Designing a minibinder against Enterococcus L50E

The site on L50E, a protein from Enterococcus, poses a problem of mixed chemistry. Its helices and loops present a broad spread of aliphatic and aromatic side chains, bordered by charged and polar groups. A binder has to cover the greasy surface while leaving those polar groups with either a partner or access to water.

Target sequence: MENYFSNFSLEDQNFMIDFLLSEGNISRMCKKGYSYSKVKKKLQCINEKIGKDRYTEDALKVYLDILVSEDILFPEIASLIYKKHKGAL

Starting binder, 88 residues: NSFSDLVKRLKELMESDPTAEEIIEALGKFDPRLGETARELNFSLSQLKHVARTFIIIKTIEELFGIKFSKSEEDASDFLIEIIKAVA

A model of the two together, with the target as the first chain:
């Protein structure tokens, strides 16, 4: 079953997971083998691919589902975040 | 005191094994209602660390997606209070 996340290369998928597991800490990303400049460049490229339309909504949903599956975020909190994005809060 | 400043402070605290009072103080500097909510719910250090981690994650998502969840400082406080209550 395809989703928005599958539209990214495997390298970009791994970067997004690493960035999340590092809690956005670039120093931790560097421990995983990234340079500061490469982290910033990847973030820019991914942001440009995501955009501001329903593409962003789908990507956010996938990302939150990953956070829940990794036990990083409680399902209830993930729901609040998604609802806030949708304007339902 | 912006949400970005709050998250920067929380990141610093989480690296240095914070006390509950240090986390509550950081919350209160952003908006007194955040600290008051945590005190009223009688949050443990573990619950306060969970709040801190959740706020950091919310900011990380904003950075990755290039978005902001809240339109104003008051809107941000209302949303963050809902997050605090959900940790309880």
């Amino acid at each position: 079953m395809e989703n928005y996340f599958s539209n990214f290369s495997l390298e970009d998928q791994n970067f997004m997971i690493d960035f999340l597991l590092s809690e956005g800490n670039i120093s931790r990303m560097c421990k995983k083998g990234y340079s500061y400049s490469k982290v910033k460049k990847k973030l820019q490229c991914i942001n440009e691919k995501i955009g501001k339309d329903r593409y962003t909504e789908d990507a956010l949903k996938v990302y939150l589902d990953i956070l829940v599956s990794e036990d990083i975020l409680f399902p209830e909190i993930a729901s609040l975040i998604y609802k806030k994005h949708k304007g339902a809060l | 005191n912006s949400f970005s400043d709050l998250v920067k402070r929380l990141k610093e605290l989480m690296e240095s094994d914070p006390t509950a009072e240090e986390i509550i103080e950081a919350l209160g500097k952003f908006d007194p209602r955040l600290g008051e909510t945590a005190r009223e719910l009688n949050f443990s250090l573990s619950q306060l660390k969970h709040v801190a981690r959740t706020f950091i994650i919310i900011k990380t998502i904003e950075e990755l997606f290039g978005i902001k969840f809240s339109k104003s400082e008051e809107d941000a406080s209302d949303f963050l209070i809902e997050i605090i209550k959900a940790v309880a």

The binder initially meets the target mainly through its fourth and fifth helices and the loop between them. All structures and binding changes here are computed by a predictive model, not measured. Each variant is compared with the baseline, the best design up to that point.

Once K11R is introduced, the binder is predicted to be neither tighter nor weaker. In its first helix, K11 only grazes target E23, whereas the arginine rests against target G24. Backbone hydrogen bonds also appear from binder E63 and L64 to target N47. These contacts bring no evident benefit, and the baseline is unchanged.

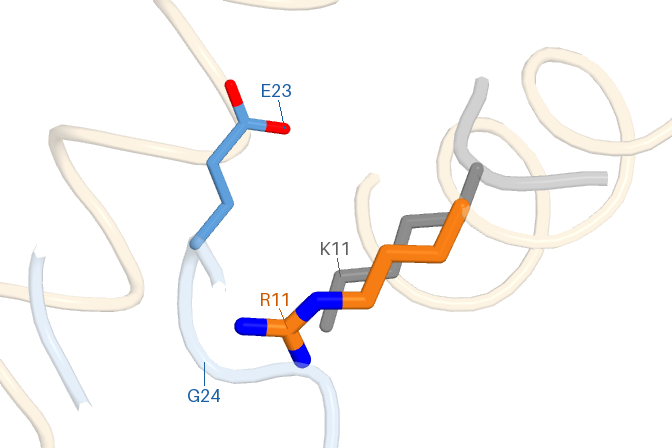
K11R beside target E23 and G24, with the old side chain in gray, the new one in orange and target residues in blue. In every panel, a dashed line is a polar contact in that particular model; only those that persist from model to model count as bonds in the text.

Against the baseline, H50I likely ties on binding. Histidine and isoleucine at this fourth-helix position both lie against target F74, which suggests that the ring accepts either neighbor. The replacement is not kept.

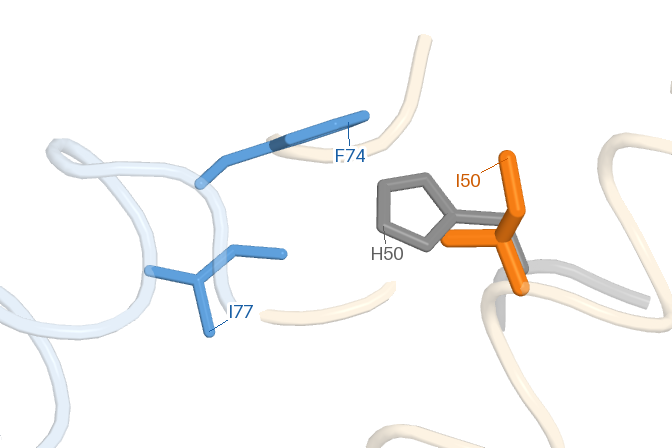
H50I with target F74 and I77.

The interaction made by the I61W, D75Q and E82V variant is predicted to lose strength. The tryptophan keeps I61's contact with target Y63 and extends to L20 and L60, while V82 settles against target L80. However, neutral Q75 gives up the salt bridge from D75 to target K84, and binder L64 loses target Y63. Crowding by the indole or the lost charge pair could outweigh the gains, which include a salt bridge from binder R53 to target E23. The baseline stands.

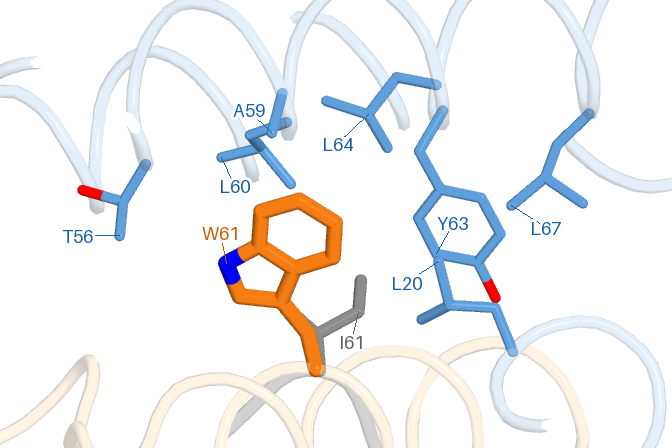
I61W among target L20, L60, Y63, L64 and L67.

If F65M were made, binding would probably be improved. In the loop after the fourth helix, the phenylalanine touches target I50, A59, L60 and Y63. Methionine retains L60 and Y63 and trades the others for T56, while binder I57 gains target E23 and L67. A flexible, nonpolar chain may fit this hollow more easily than a rigid ring. This variant becomes the baseline.

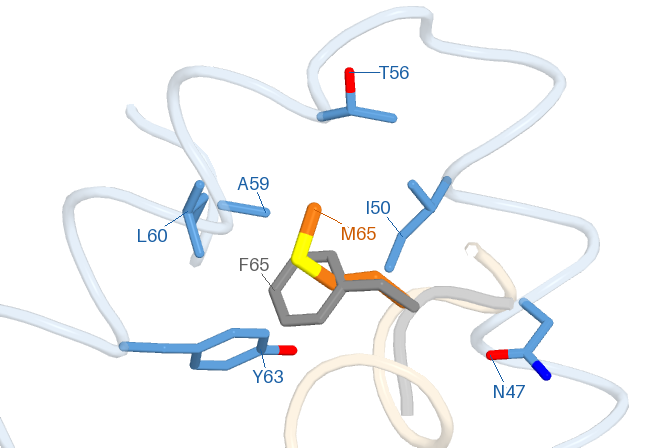
F65M with target I50, T56, A59, L60 and Y63.

The interface after E36R, H50I and S70A is plausibly as stable as before. Position 36, in the third helix, has no lasting contact with the target in either charge state. Binder I50 again meets target F74, and loop residue 70 only brushes target K84 as serine or alanine. With so little altered at the interface, a tie is unsurprising, and none of these is kept.

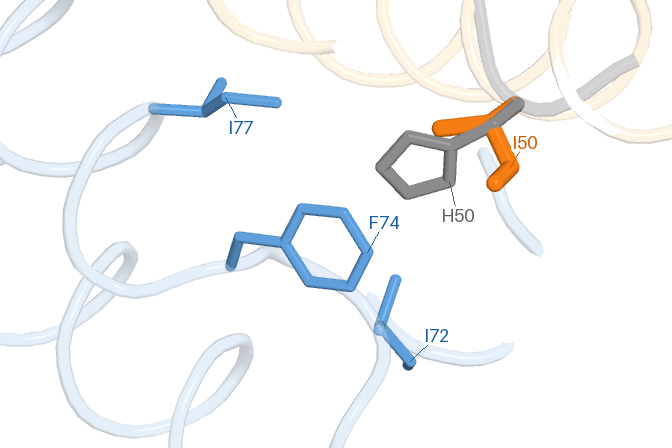
H50I near target I72, F74 and I77.

With L64K introduced, the model predicts a weaker binder. L64, at the end of the fourth helix, nestles among target M16, F19, L20 and Y63, whereas the lysine finds no steady partner. Binder I57 also loses target E23 and I72. The likely reason is that burying a charge in this hydrophobic pocket is costly, so the pocket is left vacant. Leucine stays.

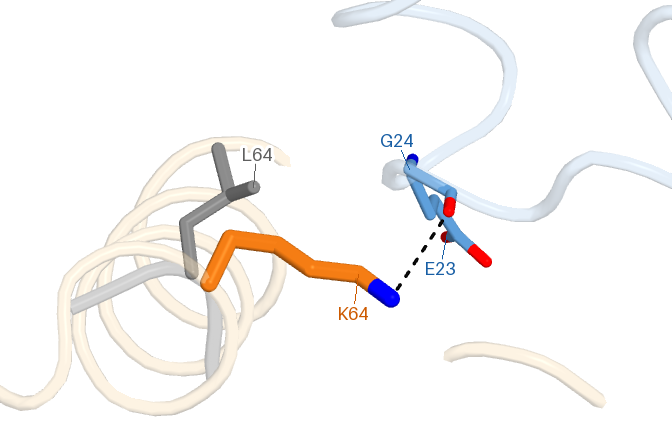
L64K, with the old binder laid onto the new pose and target E23 and G24 shown.

The pair K11R and G66P likely wins on binding. The hydrogen bond from position 11 shifts from the backbone of target G24 to that of E23, and the arginine lies against G24. Proline gives up the glycine's backbone hydrogen bond to target N47 and touches target Y4, while binder M65 gains target A59. Proline may stiffen the loop in a useful shape. K11R alone ties on an earlier baseline, but G66P is not isolated, so the credit belongs to the pair. Both are carried forward.

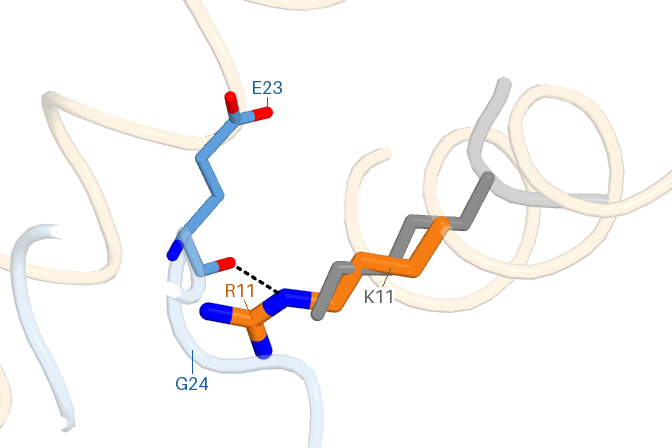
K11R next to target E23 and G24.

The interaction made by the V51Y, T60S and P66G variant is expected to lose a great deal of strength. Y51 only skims target I77, where the valine had no steady contact. S60 hydrogen-bonds to the backbone of target E23 and G24 but lacks the threonine's packing against F19 and E23. G66 trades target Y4 for the backbone bond to N47, and neighboring binder I67 loses target T56 and H85. Poorer packing and a looser loop may both contribute. The baseline holds.

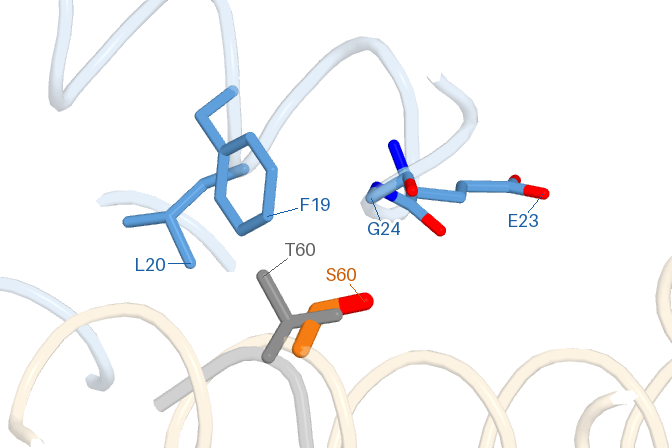
T60S with target F19, L20, E23 and G24.

If E15Y, L64F and E82G were made, binding would probably be severely compromised. In the first helix, E15 hydrogen-bonds to target N25 and forms a salt bridge with R28, and tyrosine preserves neither interaction. F64 leaves the leucine's pocket for target L43 and I50. Position 82 remains marginal to target L80, though glycine may destabilize the fifth helix. Any of these could matter, and all are dropped.

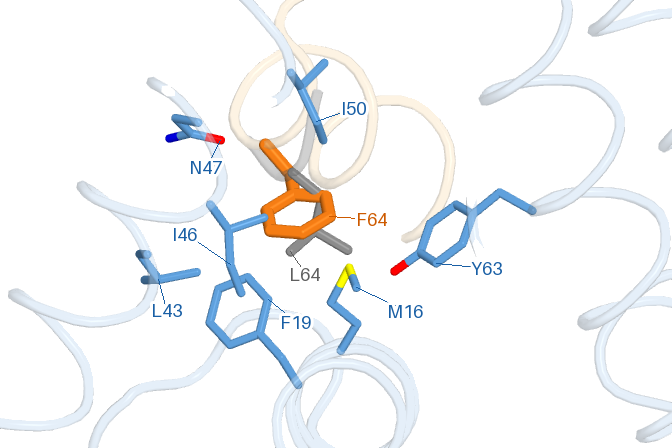
L64F among target M16, F19, L43, I50 and Y63.

The interface after E15R, R53K and M65K is plausibly much less stable. R15 loses the glutamate's bonds and brings a positive charge near target R28. K53, in the fourth helix, keeps the salt bridge to target E23 but not the arginine's packing against E23 and I72. K65 reaches target N47 and I50 and retains T56, but abandons A59, L60 and Y63. Unsuitable charges at 15 and 65 are a reasonable but unseparated explanation. The baseline is retained.

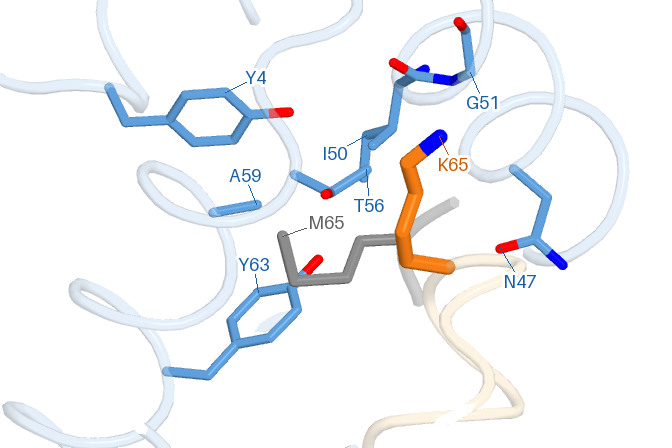
M65K with target N47, I50, T56, A59 and Y63.

Once S70A is introduced, predicted binding is neither tighter nor weaker. Both side chains sit at the fringe of target K84, so the serine hydroxyl appears to contribute little. The baseline keeps its serine.

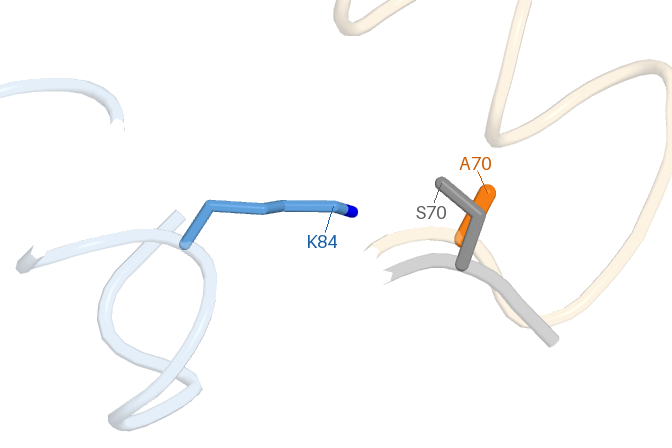
S70A beside target K84.

Against the baseline, H50I with T60S likely loses on binding by a wide margin. Binder I50 keeps target F74 but not L73. S60 still touches target F19 and bonds to the backbone of E23 and G24, yet no longer packs against E23, and binder R11 loses its hydrogen bond to that residue. The earlier ties with H50I cast suspicion on the serine. Neither is adopted.

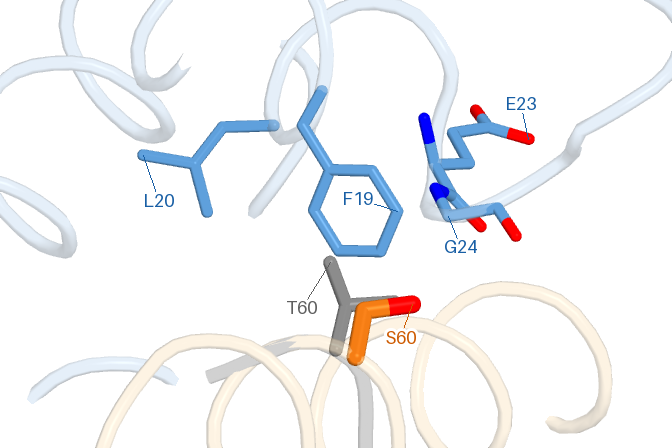
T60S near target F19, E23 and G24.

The interaction made by the M65Q and F79I variant is predicted to weaken sharply. Glutamine keeps target A59, L60 and Y63 and loses T56, placing a polar amide on a largely nonpolar surface. In the fifth helix, F79 spans target I81, K84 and L89, whereas the smaller isoleucine reaches only K84. The salt bridge from binder D75 to K84 also disappears. Either replacement could be responsible, and the baseline stays.

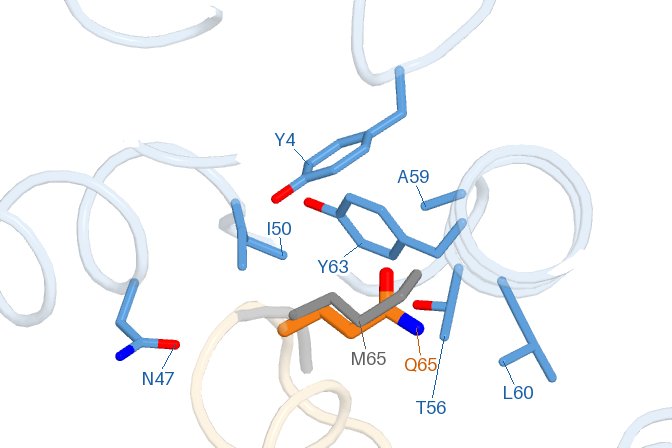
M65Q with target T56, A59, L60 and Y63.

If T54G and M65F were made, binding would probably be compromised. T54, in the fourth helix, lies against target L73 and I77, which glycine can scarcely reach. F65 moves toward target I50 and away from L60 and Y63, and binder L64 loses target M16 and Y63. The result agrees with the earlier preference for methionine, although a gap or a less stable helix at 54 could also account for it. Both are discarded.

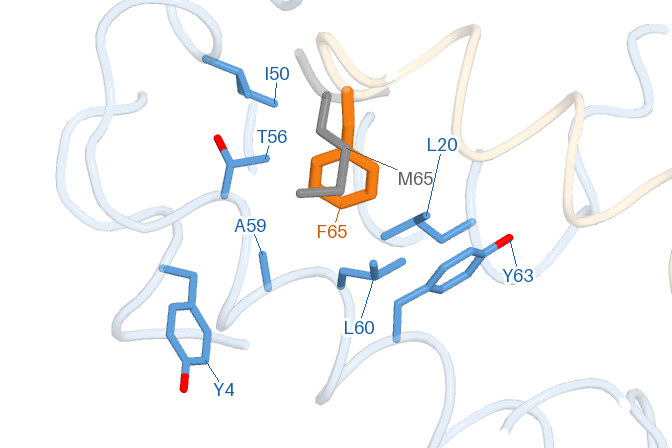
M65F among target I50, T56, A59, L60 and Y63.

The interface after E15K, L64F and A86E is plausibly far less stable. K15 loses the bonds to target N25 and R28, and binder R11 lets go of target E23 and G24. This time F64 keeps the leucine's pocket and adds target L43 and I46. Near the binder's C-terminus, E86 reaches target E76, I77 and L80, which the alanine at most brushes. The wider contact may be offset by like charges meeting at both 15 and 86. The baseline is unchanged.

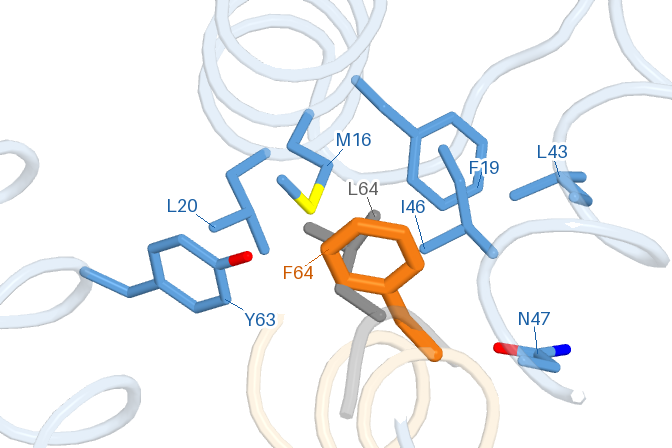
L64F with target M16, F19, L20, L43, I46 and Y63.

Once I61R is introduced, the binder is predicted to be much weaker. I61 rests against target L60 in a leucine-rich part of the site. With arginine, the model cannot place the binder reliably, so there are no new contacts to interpret. A bulky, charged group is presumably hard to accommodate there, and isoleucine stays.

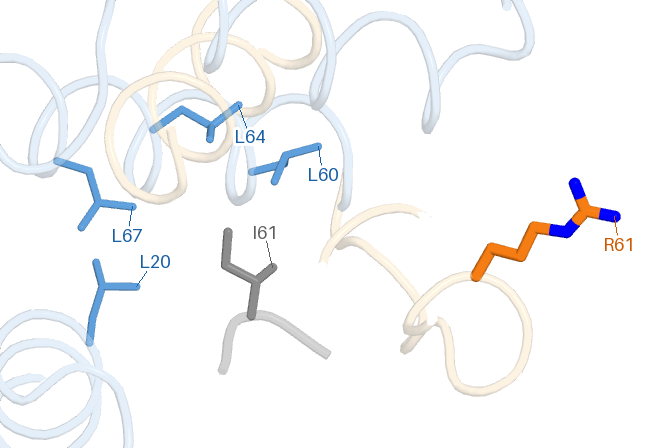
I61R, with the variant laid onto the earlier design's pose near target L20, L60, L64 and L67.

T60S on its own likely loses heavily on binding. Threonine touches target F19 and E23 and hydrogen-bonds to the E23 backbone, while serine keeps only F19. Binder I57 loses E23 as well. Since serine retains backbone bonds in the earlier variants and those also fare badly, the hydroxyl seems insufficient without the packing supplied by threonine's methyl group. Threonine is kept.

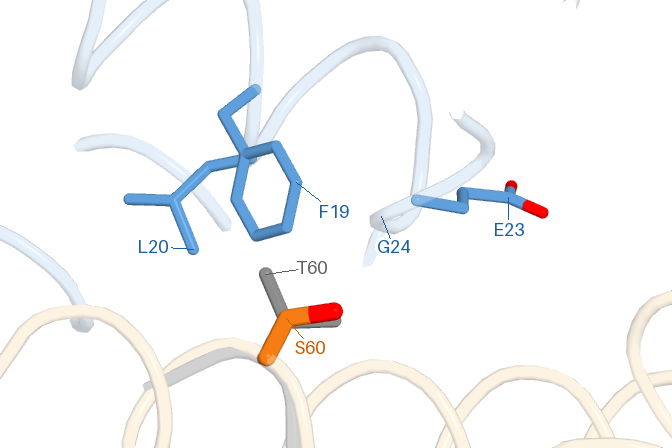
T60S against target F19, L20, E23 and G24.

The interaction made by the H50I, I57L and S70A variant is predicted to gain strength. Binder I50 keeps target F74 and releases L73, and A70 remains peripheral to target K84. L57 holds target E23 and L67 but gives up I72. Further along the fourth helix, T60 gains target L20, I61 gains Y63 and L64 gains L43. The other replacements tie in earlier variants, so leucine's different branching may help the helix seat, though I57L is not tested alone. All three enter the baseline.

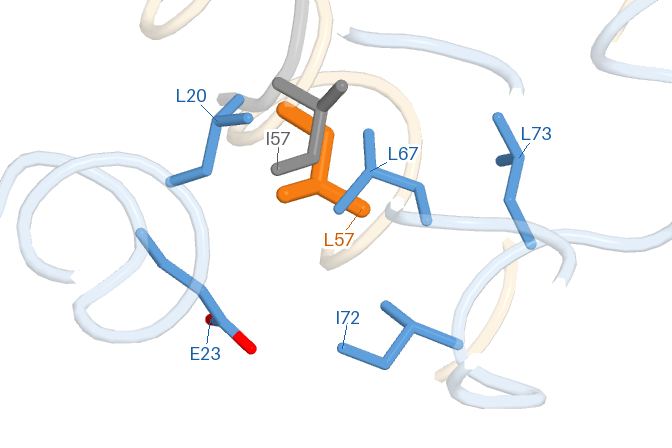
I57L with target L20, E23, L67, I72 and L73.

If M65R, F69W and E82I were made, binding would probably be badly compromised. In the baseline, M65 lies among target I50, T56, L60 and Y63, loop residue F69 touches target L60, I81, K84 and H85, and E82 only skirts target L80 and L89. The variant yields no dependable model of the complex. Charge at 65 or bulk at 69 could be the cause, but contacts cannot settle it. None is kept.

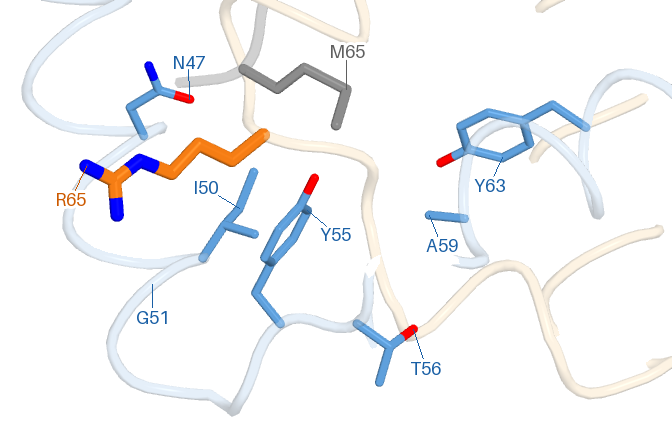
M65R near target N47, I50, T56, A59 and Y63.

The best design overall carries K11R, H50I, I57L, F65M, G66P and S70A. Its interface is modelled with confidence, and it is predicted to bind far better than the starting binder.

Final sequence: NSFSDLVKRLRELMESDPTAEEIIEALGKFDPRLGETARELNFSLSQLKIVARTFILIKTIEELMPIKFAKSEEDASDFLIEIIKAVA

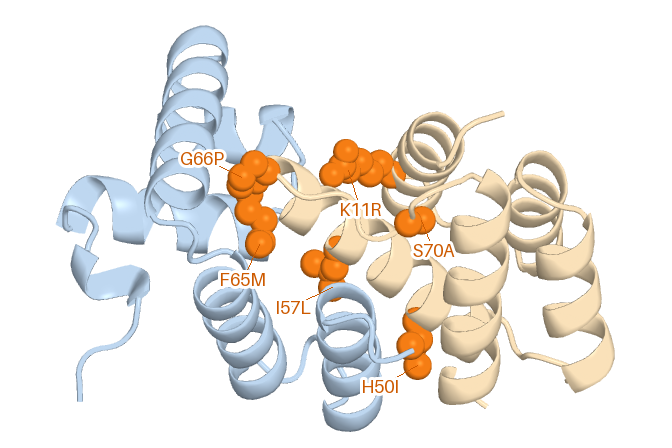
The whole final complex, with the target in pale blue, the binder in pale orange and side chains that differ from the start as orange spheres.

The predictions favor a nonpolar core built on the binder's fourth helix and the loop that follows. Single replacements give the firmest guidance: threonine at 60 against target F19 and E23, isoleucine at 61 against L60 and Y63, leucine at 64 in the pocket of M16, F19 and L20, and flexible methionine at 65 beside T56, L60 and Y63. Leucine at 57 and proline at 66 are favored as parts of combinations. Binder F69 and F79 cover the surface around target I81 and K84, and the variants that alter them do worse, though always alongside other changes.

Around this core, the favored design pairs binder E15 with target R28, R53 with target E23 and D75 with target K84, while R11 bonds to the target's E23 backbone. Positions 50 and 70 tolerate the replacements tried. The predictions argue against positive charge at 61 or 64 and against serine at 60. Less directly, they discourage polar or charged side chains at 65, larger aromatics at 61 or 64, glycine at 54, and loss of the acid at 15.